User: How can a nanobody grip a site where greasy methionine, leucine, isoleucine and phenylalanine side chains lie among polar and charged ones? The target is a DUF4174 domain-containing protein from Aureimonas.

Target sequence: MANPLAAVRWEQRVLLLFGREPAIQEQMGKLAIDENGLIERRLLVLSVDATVETFAGQPPAMLPSATDLRRQFGVDADSFYTAVLVGLDGGEKWRSTEITAPETIFAVIDAMPMRRAGSEPPRQP

Starting nanobody: QVQLVESGGGSVQAGGSLRLSCAASGSISSFFAMAWFRQAPGKGREGVAVILGGTSNYDAVKGRFTISQDNAKNTLYLQMNSLKPEDTAMYYCAATKKFVGISRVYDPGEYDYWGQGTQVTVSS

Model: It must cover nonpolar surface on both helix and strand without cutting polar groups off from water or other partners. In the starting model, the binder's Phe32 in CDR1 and Leu52, Thr55 and Tyr58 in CDR2 lie along the helical part. Its CDR3 residues Phe99 and Ile102 span helix and strand. Numbering is sequential along each chain, not an antibody scheme. All structures and effects on binding here come from computation, not experiment.

User: What happens if the binder's Phe99 goes to Leu?

Model: This is predicted to weaken binding greatly, leaving no reliable pose. The ring rests against the target's Met28, Glu53, Thr54 and Phe55, and in this background the smaller leucine may cover too little.

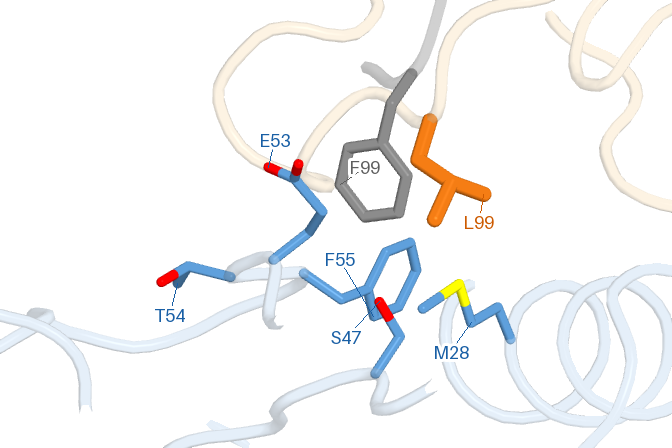
Phe99 to Leu near target Met28, Glu53 and Phe55, with the old side chain gray, the new one orange and target residues blue. Only one of the repeated predictions is pictured each time, with dashes for its possible hydrogen bonds; the discussion ignores those that don't recur across predictions.

User: And Leu52 to Thr, Gly53 to Ser and Asp59 to Tyr?

Model: The mutant is predicted to weaken binding sharply, and its placement is uncertain. Leu52 covers the target's Met28, Gly29 and Phe55, while the other two only graze the site. A shorter, polar threonine may suit that patch poorly, but the three effects cannot be separated.

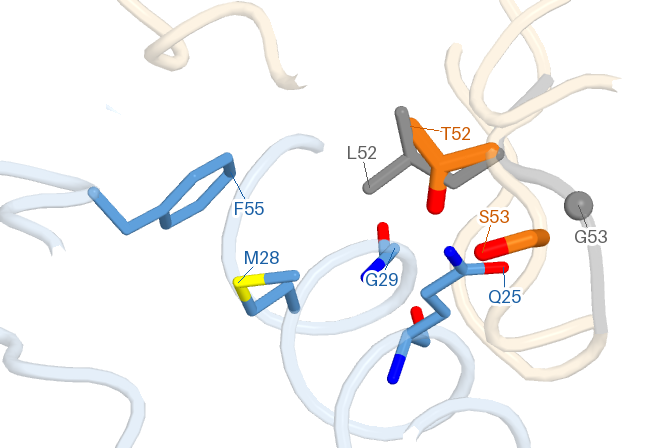
Leu52 to Thr and Gly53 to Ser, overlaid on the earlier pose, near target Gln25, Met28 and Phe55.

User: What about Phe32 to Tyr, Tyr58 to Val and Ile102 to His?

Model: Together they are predicted to weaken binding severely, with no dependable pose. Phe32 touches the target's Gln25 and Met28, and Tyr58 its Ala32 and Ile33. Ile102 lies against target Ala32, Glu35, Phe55 and Ala56, and forms a backbone hydrogen bond with Phe55. Added polarity or lost bulk could disturb any of these.

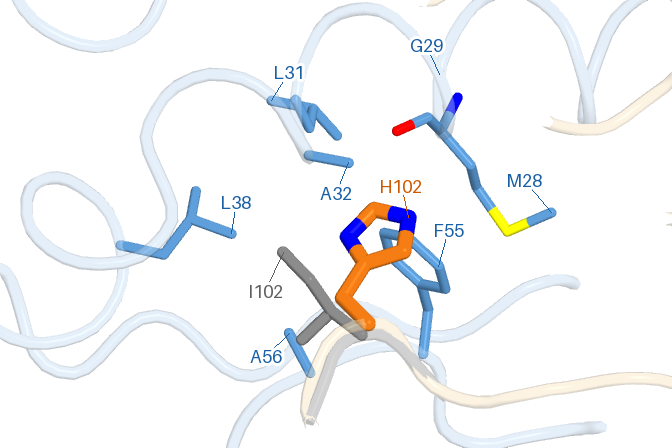
Ile102 to His, overlaid on the earlier pose, near target Ala32, Phe55 and Ala56.

User: How about Leu52 to Ser, Gly54 to Tyr and Ser103 to Lys?

Model: These are predicted to weaken binding greatly, and no clear pose emerges. Gly54 has no lasting contact and Ser103 only brushes the target's Glu35. Losing the leucine's nonpolar cover is a plausible cause, though not an isolated one.

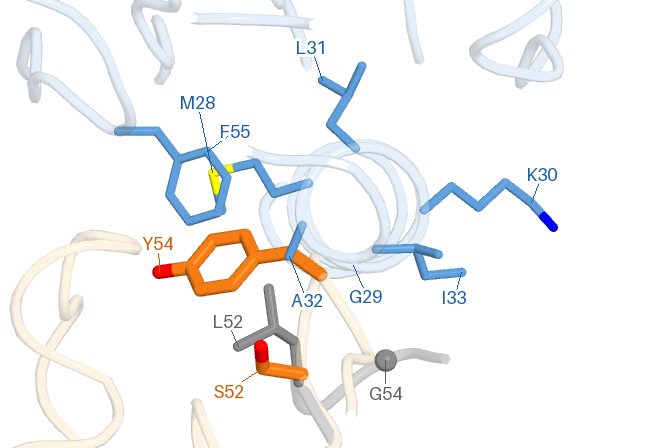
Gly54 to Tyr and Leu52 to Ser, overlaid on the earlier pose, near target Met28, Gly29 and Phe55.

User: What does Gly53 to Tyr do alone?

Model: It is predicted to weaken binding drastically, leaving the pose in doubt. The glycine hardly reaches the target's Gln25, so lost contacts explain little. The loop may need glycine's backbone freedom, or lack room for a ring.

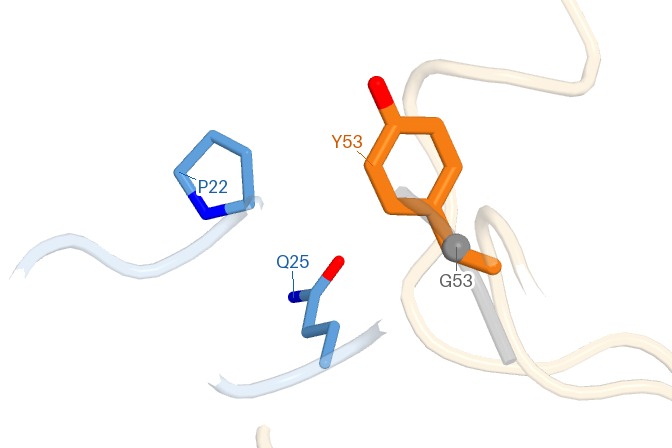
Gly53 to Tyr near target Pro22 and Gln25.

User: What if Asn57 to Leu and Tyr58 to Gln accompany Phe99 to Leu?

Model: That combination is predicted to strengthen binding greatly and becomes the best design so far. Leu57 takes over the target's Ala32 and Ile33, a nonpolar pair well suited to leucine, while Gln58 makes no stable contact. Leu99 keeps target Met28 and Glu53 but gives up Thr54 and Phe55. The binder's Phe32 now reaches Phe55, and its Thr55 shifts from target Glu26 to Gly29 and Ile33. Since Leu99 alone is unfavorable, the CDR2 mutations seem to change its setting, though neither is tested separately.

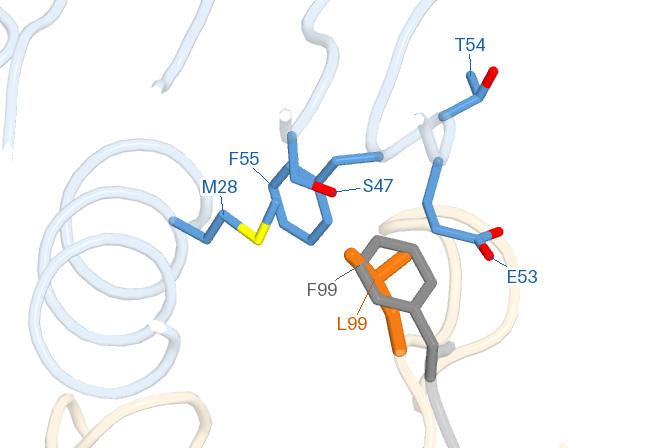
Phe99 to Leu near target Met28, Glu53 and Phe55.

User: From that design, what about Phe31 to Trp, Phe32 to Leu and Leu57 to Tyr?

Model: They are predicted to weaken binding markedly, with no trustworthy pose. Phe31 only skims the target's Gln25, but Phe32 spans its Gln25, Met28 and Phe55. Leucine may fall short there, or tyrosine may fit poorly against target Ala32 and Ile33.

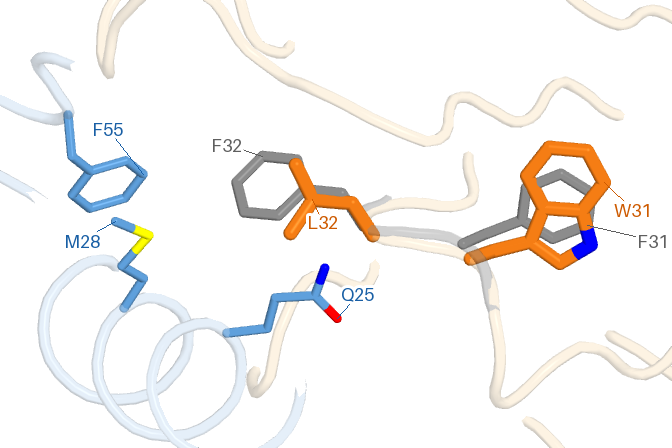
Phe32 to Leu and Phe31 to Trp, overlaid on the earlier pose, near target Gln25, Met28 and Phe55.

User: And Thr55 to Lys, Leu99 to Phe and Ile102 to Leu?

Model: This set is predicted to weaken binding greatly, and the pose becomes unreliable. Lysine brings a long, charged chain to where threonine meets the target's Gly29 and Ile33. Both CDR3 side chains also change shape, so restoring Phe99 cannot be judged by itself.

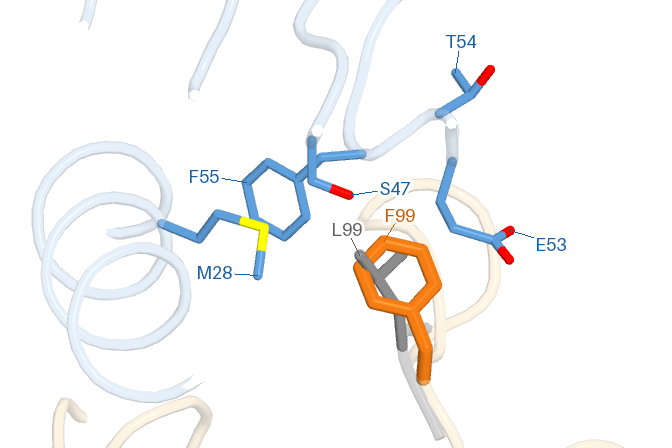
Leu99 to Phe near target Met28, Glu53 and Phe55.

User: What does Ser56 to Ala do?

Model: It is predicted to leave binding essentially unchanged. Neither side chain has a persistent target contact, so the hydroxyl appears dispensable. The best design so far keeps Ser56.

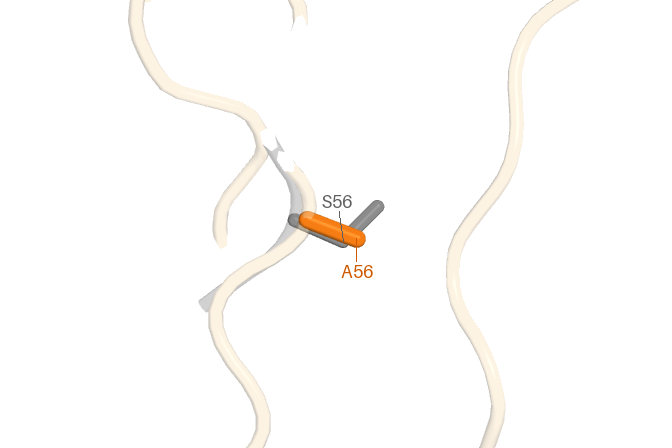
Ser56 to Ala, with no target residue close enough to draw.

User: And Tyr106 to Phe?

Model: Removing this hydroxyl is predicted to strengthen binding, and Phe106 joins the best design so far. Neither ring steadily touches the target, so contacts do not explain the gain. An effect on how CDR3 sits is possible.

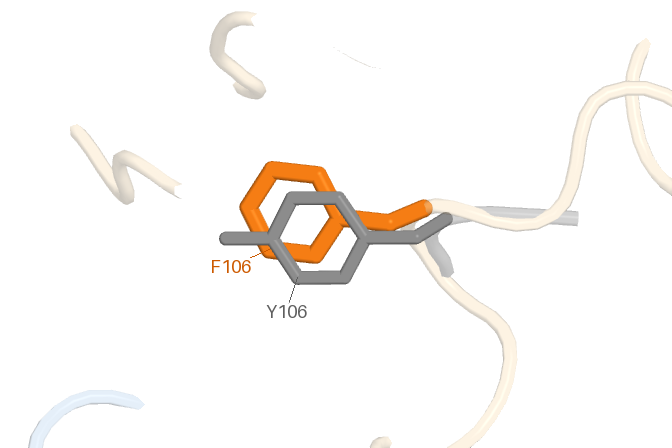
Tyr106 to Phe, with no target residue close enough to draw.

User: Building on that, what about Gly53 to Ser, Thr55 to Gln and Ile102 to Lys?

Model: The mutant is predicted to weaken binding steeply and has no convincing pose. Lysine might seem a partner for the target's Glu35, but it puts charge where isoleucine meets target Ala32, Phe55 and Ala56. The two larger CDR2 residues could also crowd the helix.

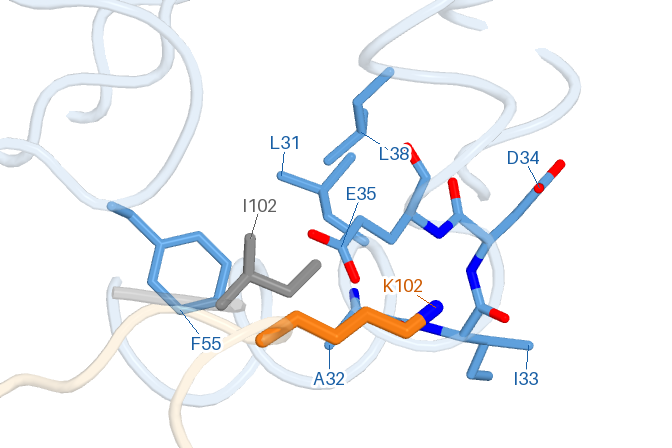
Ile102 to Lys, overlaid on the earlier pose, near target Ala32, Glu35 and Phe55.

User: How do Leu99 to Ile, Ile102 to Leu and Ser103 to Val fare?

Model: They are predicted to weaken binding substantially. Ile99 misses the target's Phe55, which Leu99 reaches in the best design so far. Leu102 keeps the backbone hydrogen bond but loses target Ala56, and Leu57 loses target Ile33. Val103, like serine, only grazes target Glu35. Branching seems to matter even among similarly greasy side chains, though no single mutation can be blamed.

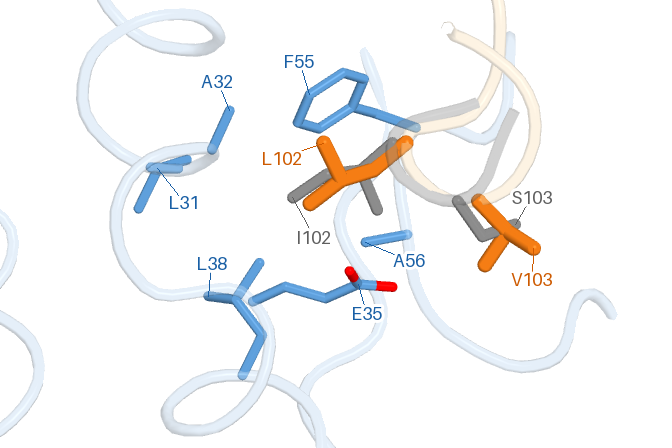
Ile102 to Leu and Ser103 to Val near target Ala32, Glu35, Phe55 and Ala56.

User: What about Leu52 to Met, Gly101 to Ile and Ile102 to Tyr?

Model: These are predicted to weaken binding heavily, leaving the docking uncertain. All three original residues border the target's Phe55, Gly101 only lightly. Added bulk in CDR3 might disrupt the backbone pairing with that strand, and methionine may not reproduce leucine's fit.

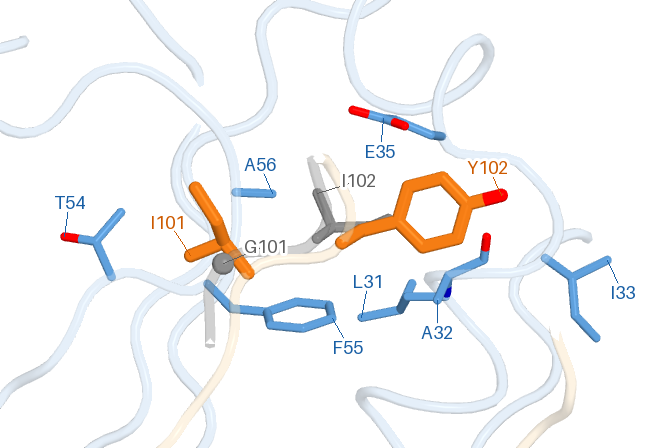
Ile102 to Tyr and Gly101 to Ile, overlaid on the earlier pose, near target Thr54, Phe55 and Ala56.

User: And Leu52 to Trp, Gly53 to Tyr and Gly101 to Ser?

Model: This trio is predicted to weaken binding greatly, without a settled pose. Two large rings arrive beside the target's helix, around Gln25 to Gly29. Tyr53 is unfavorable alone in the starting design, so it could account for the loss.

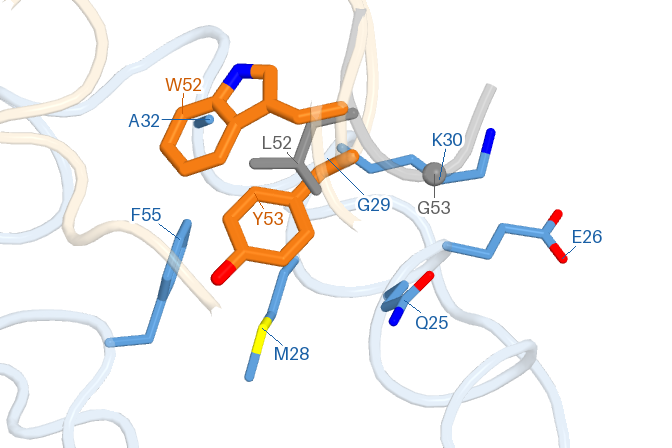
Leu52 to Trp and Gly53 to Tyr, overlaid on the earlier pose, near target Gln25, Met28 and Gly29.

User: What does Leu52 to Phe do by itself?

Model: It is predicted to weaken binding sharply, and no credible pose remains. Phenylalanine is still nonpolar, which suggests that the space beside the target's Met28, Gly29 and Phe55 selects for leucine's shape.

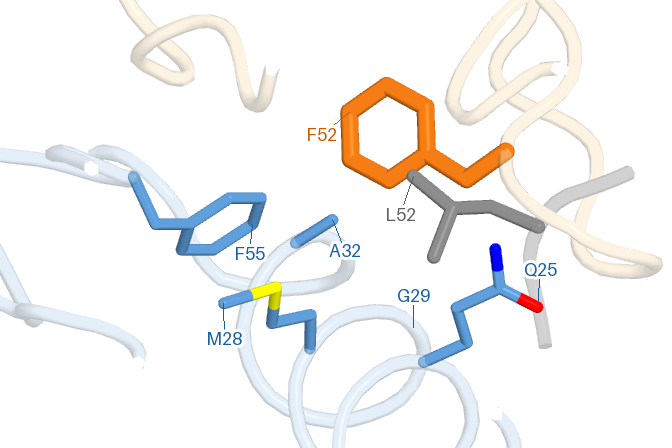
Leu52 to Phe near target Met28, Gly29 and Phe55.

User: How about Leu52 to Ile, Leu99 to Arg and Ile102 to Leu?

Model: The combination is predicted to weaken binding greatly. Arg99 forms salt bridges with the target's Glu21 and Asp49 and a hydrogen bond to Ser47, while binder Phe31 and Phe32 gain backbone hydrogen bonds to target Gln25. But positions 52 and 99 both leave target Met28 and Phe55, Phe32 loses Phe55, and Leu57 and Leu102 lose target Ile33 and Ala56 respectively. The polar gains, which carry a cost in shedding water, apparently cannot repay the lost packing.

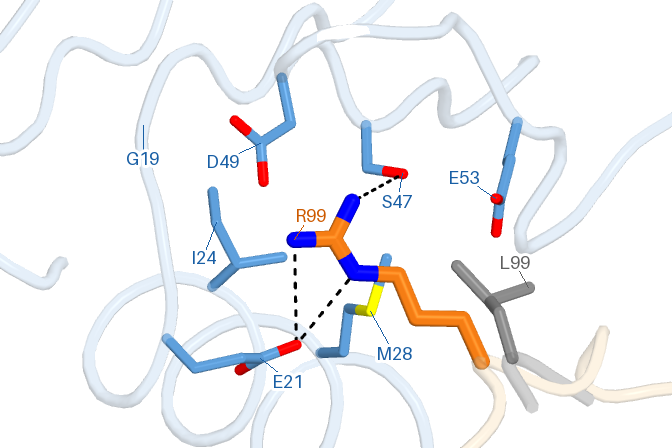
Leu99 to Arg near target Glu21, Met28, Ser47 and Asp49.

User: And Leu57 to Phe?

Model: That mutation is predicted to weaken binding by a wide margin. The ring keeps the target's Ala32 but loses Ile33, suggesting that a branched chain fits this stretch of helix better than a flat ring.

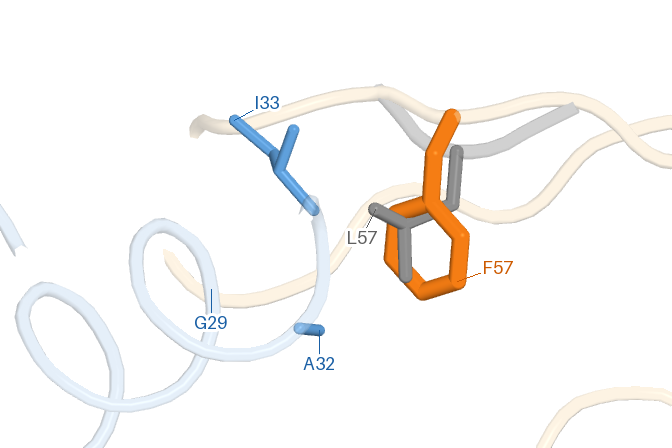
Leu57 to Phe near target Gly29, Ala32 and Ile33.

User: Which design comes out best, and what does this target want?

Model: The best carries Asn57 to Leu, Tyr58 to Gln, Phe99 to Leu and Tyr106 to Phe. It is predicted to bind far more strongly than the start, with a confidently modelled interface.

Final nanobody: QVQLVESGGGSVQAGGSLRLSCAASGSISSFFAMAWFRQAPGKGREGVAVILGGTSLQDAVKGRFTISQDNAKNTLYLQMNSLKPEDTAMYYCAATKKLVGISRVFDPGEYDYWGQGTQVTVSS

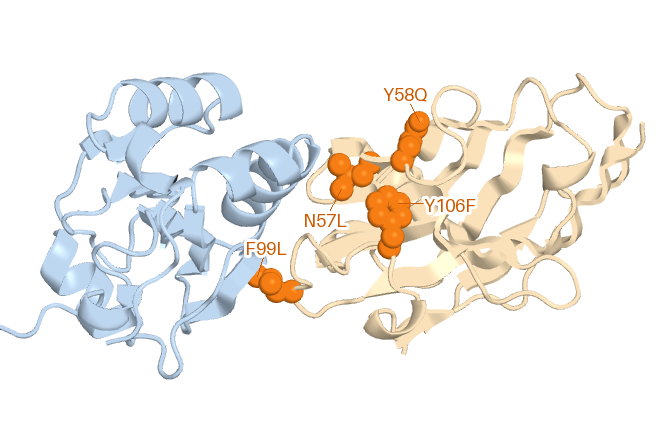
The whole final complex, with the target pale blue, the binder pale orange and side chains that differ from the start as orange spheres.

The predictions favor closely fitted nonpolar cover of the target's Met28 and Phe55, supplied by the binder's aromatic Phe32 and aliphatic Leu52 and Leu99. Leu99 is favored only alongside the CDR2 mutations. Along the helix, they favor a compact Thr55 over target Gly29 and Ile33, and Leu57 over Ala32 and Ile33. Ile102 links helix to strand and keeps its backbone paired with target Phe55. Away from the contacts, Gly53 and Phe106 are preferred.

They disfavor rings at binder positions 52, 53 and 57, and trading nonpolar packing for salt bridges. Replacements at 32, 55 and 102 also fare poorly, though only in combinations, so those preferences are less certain.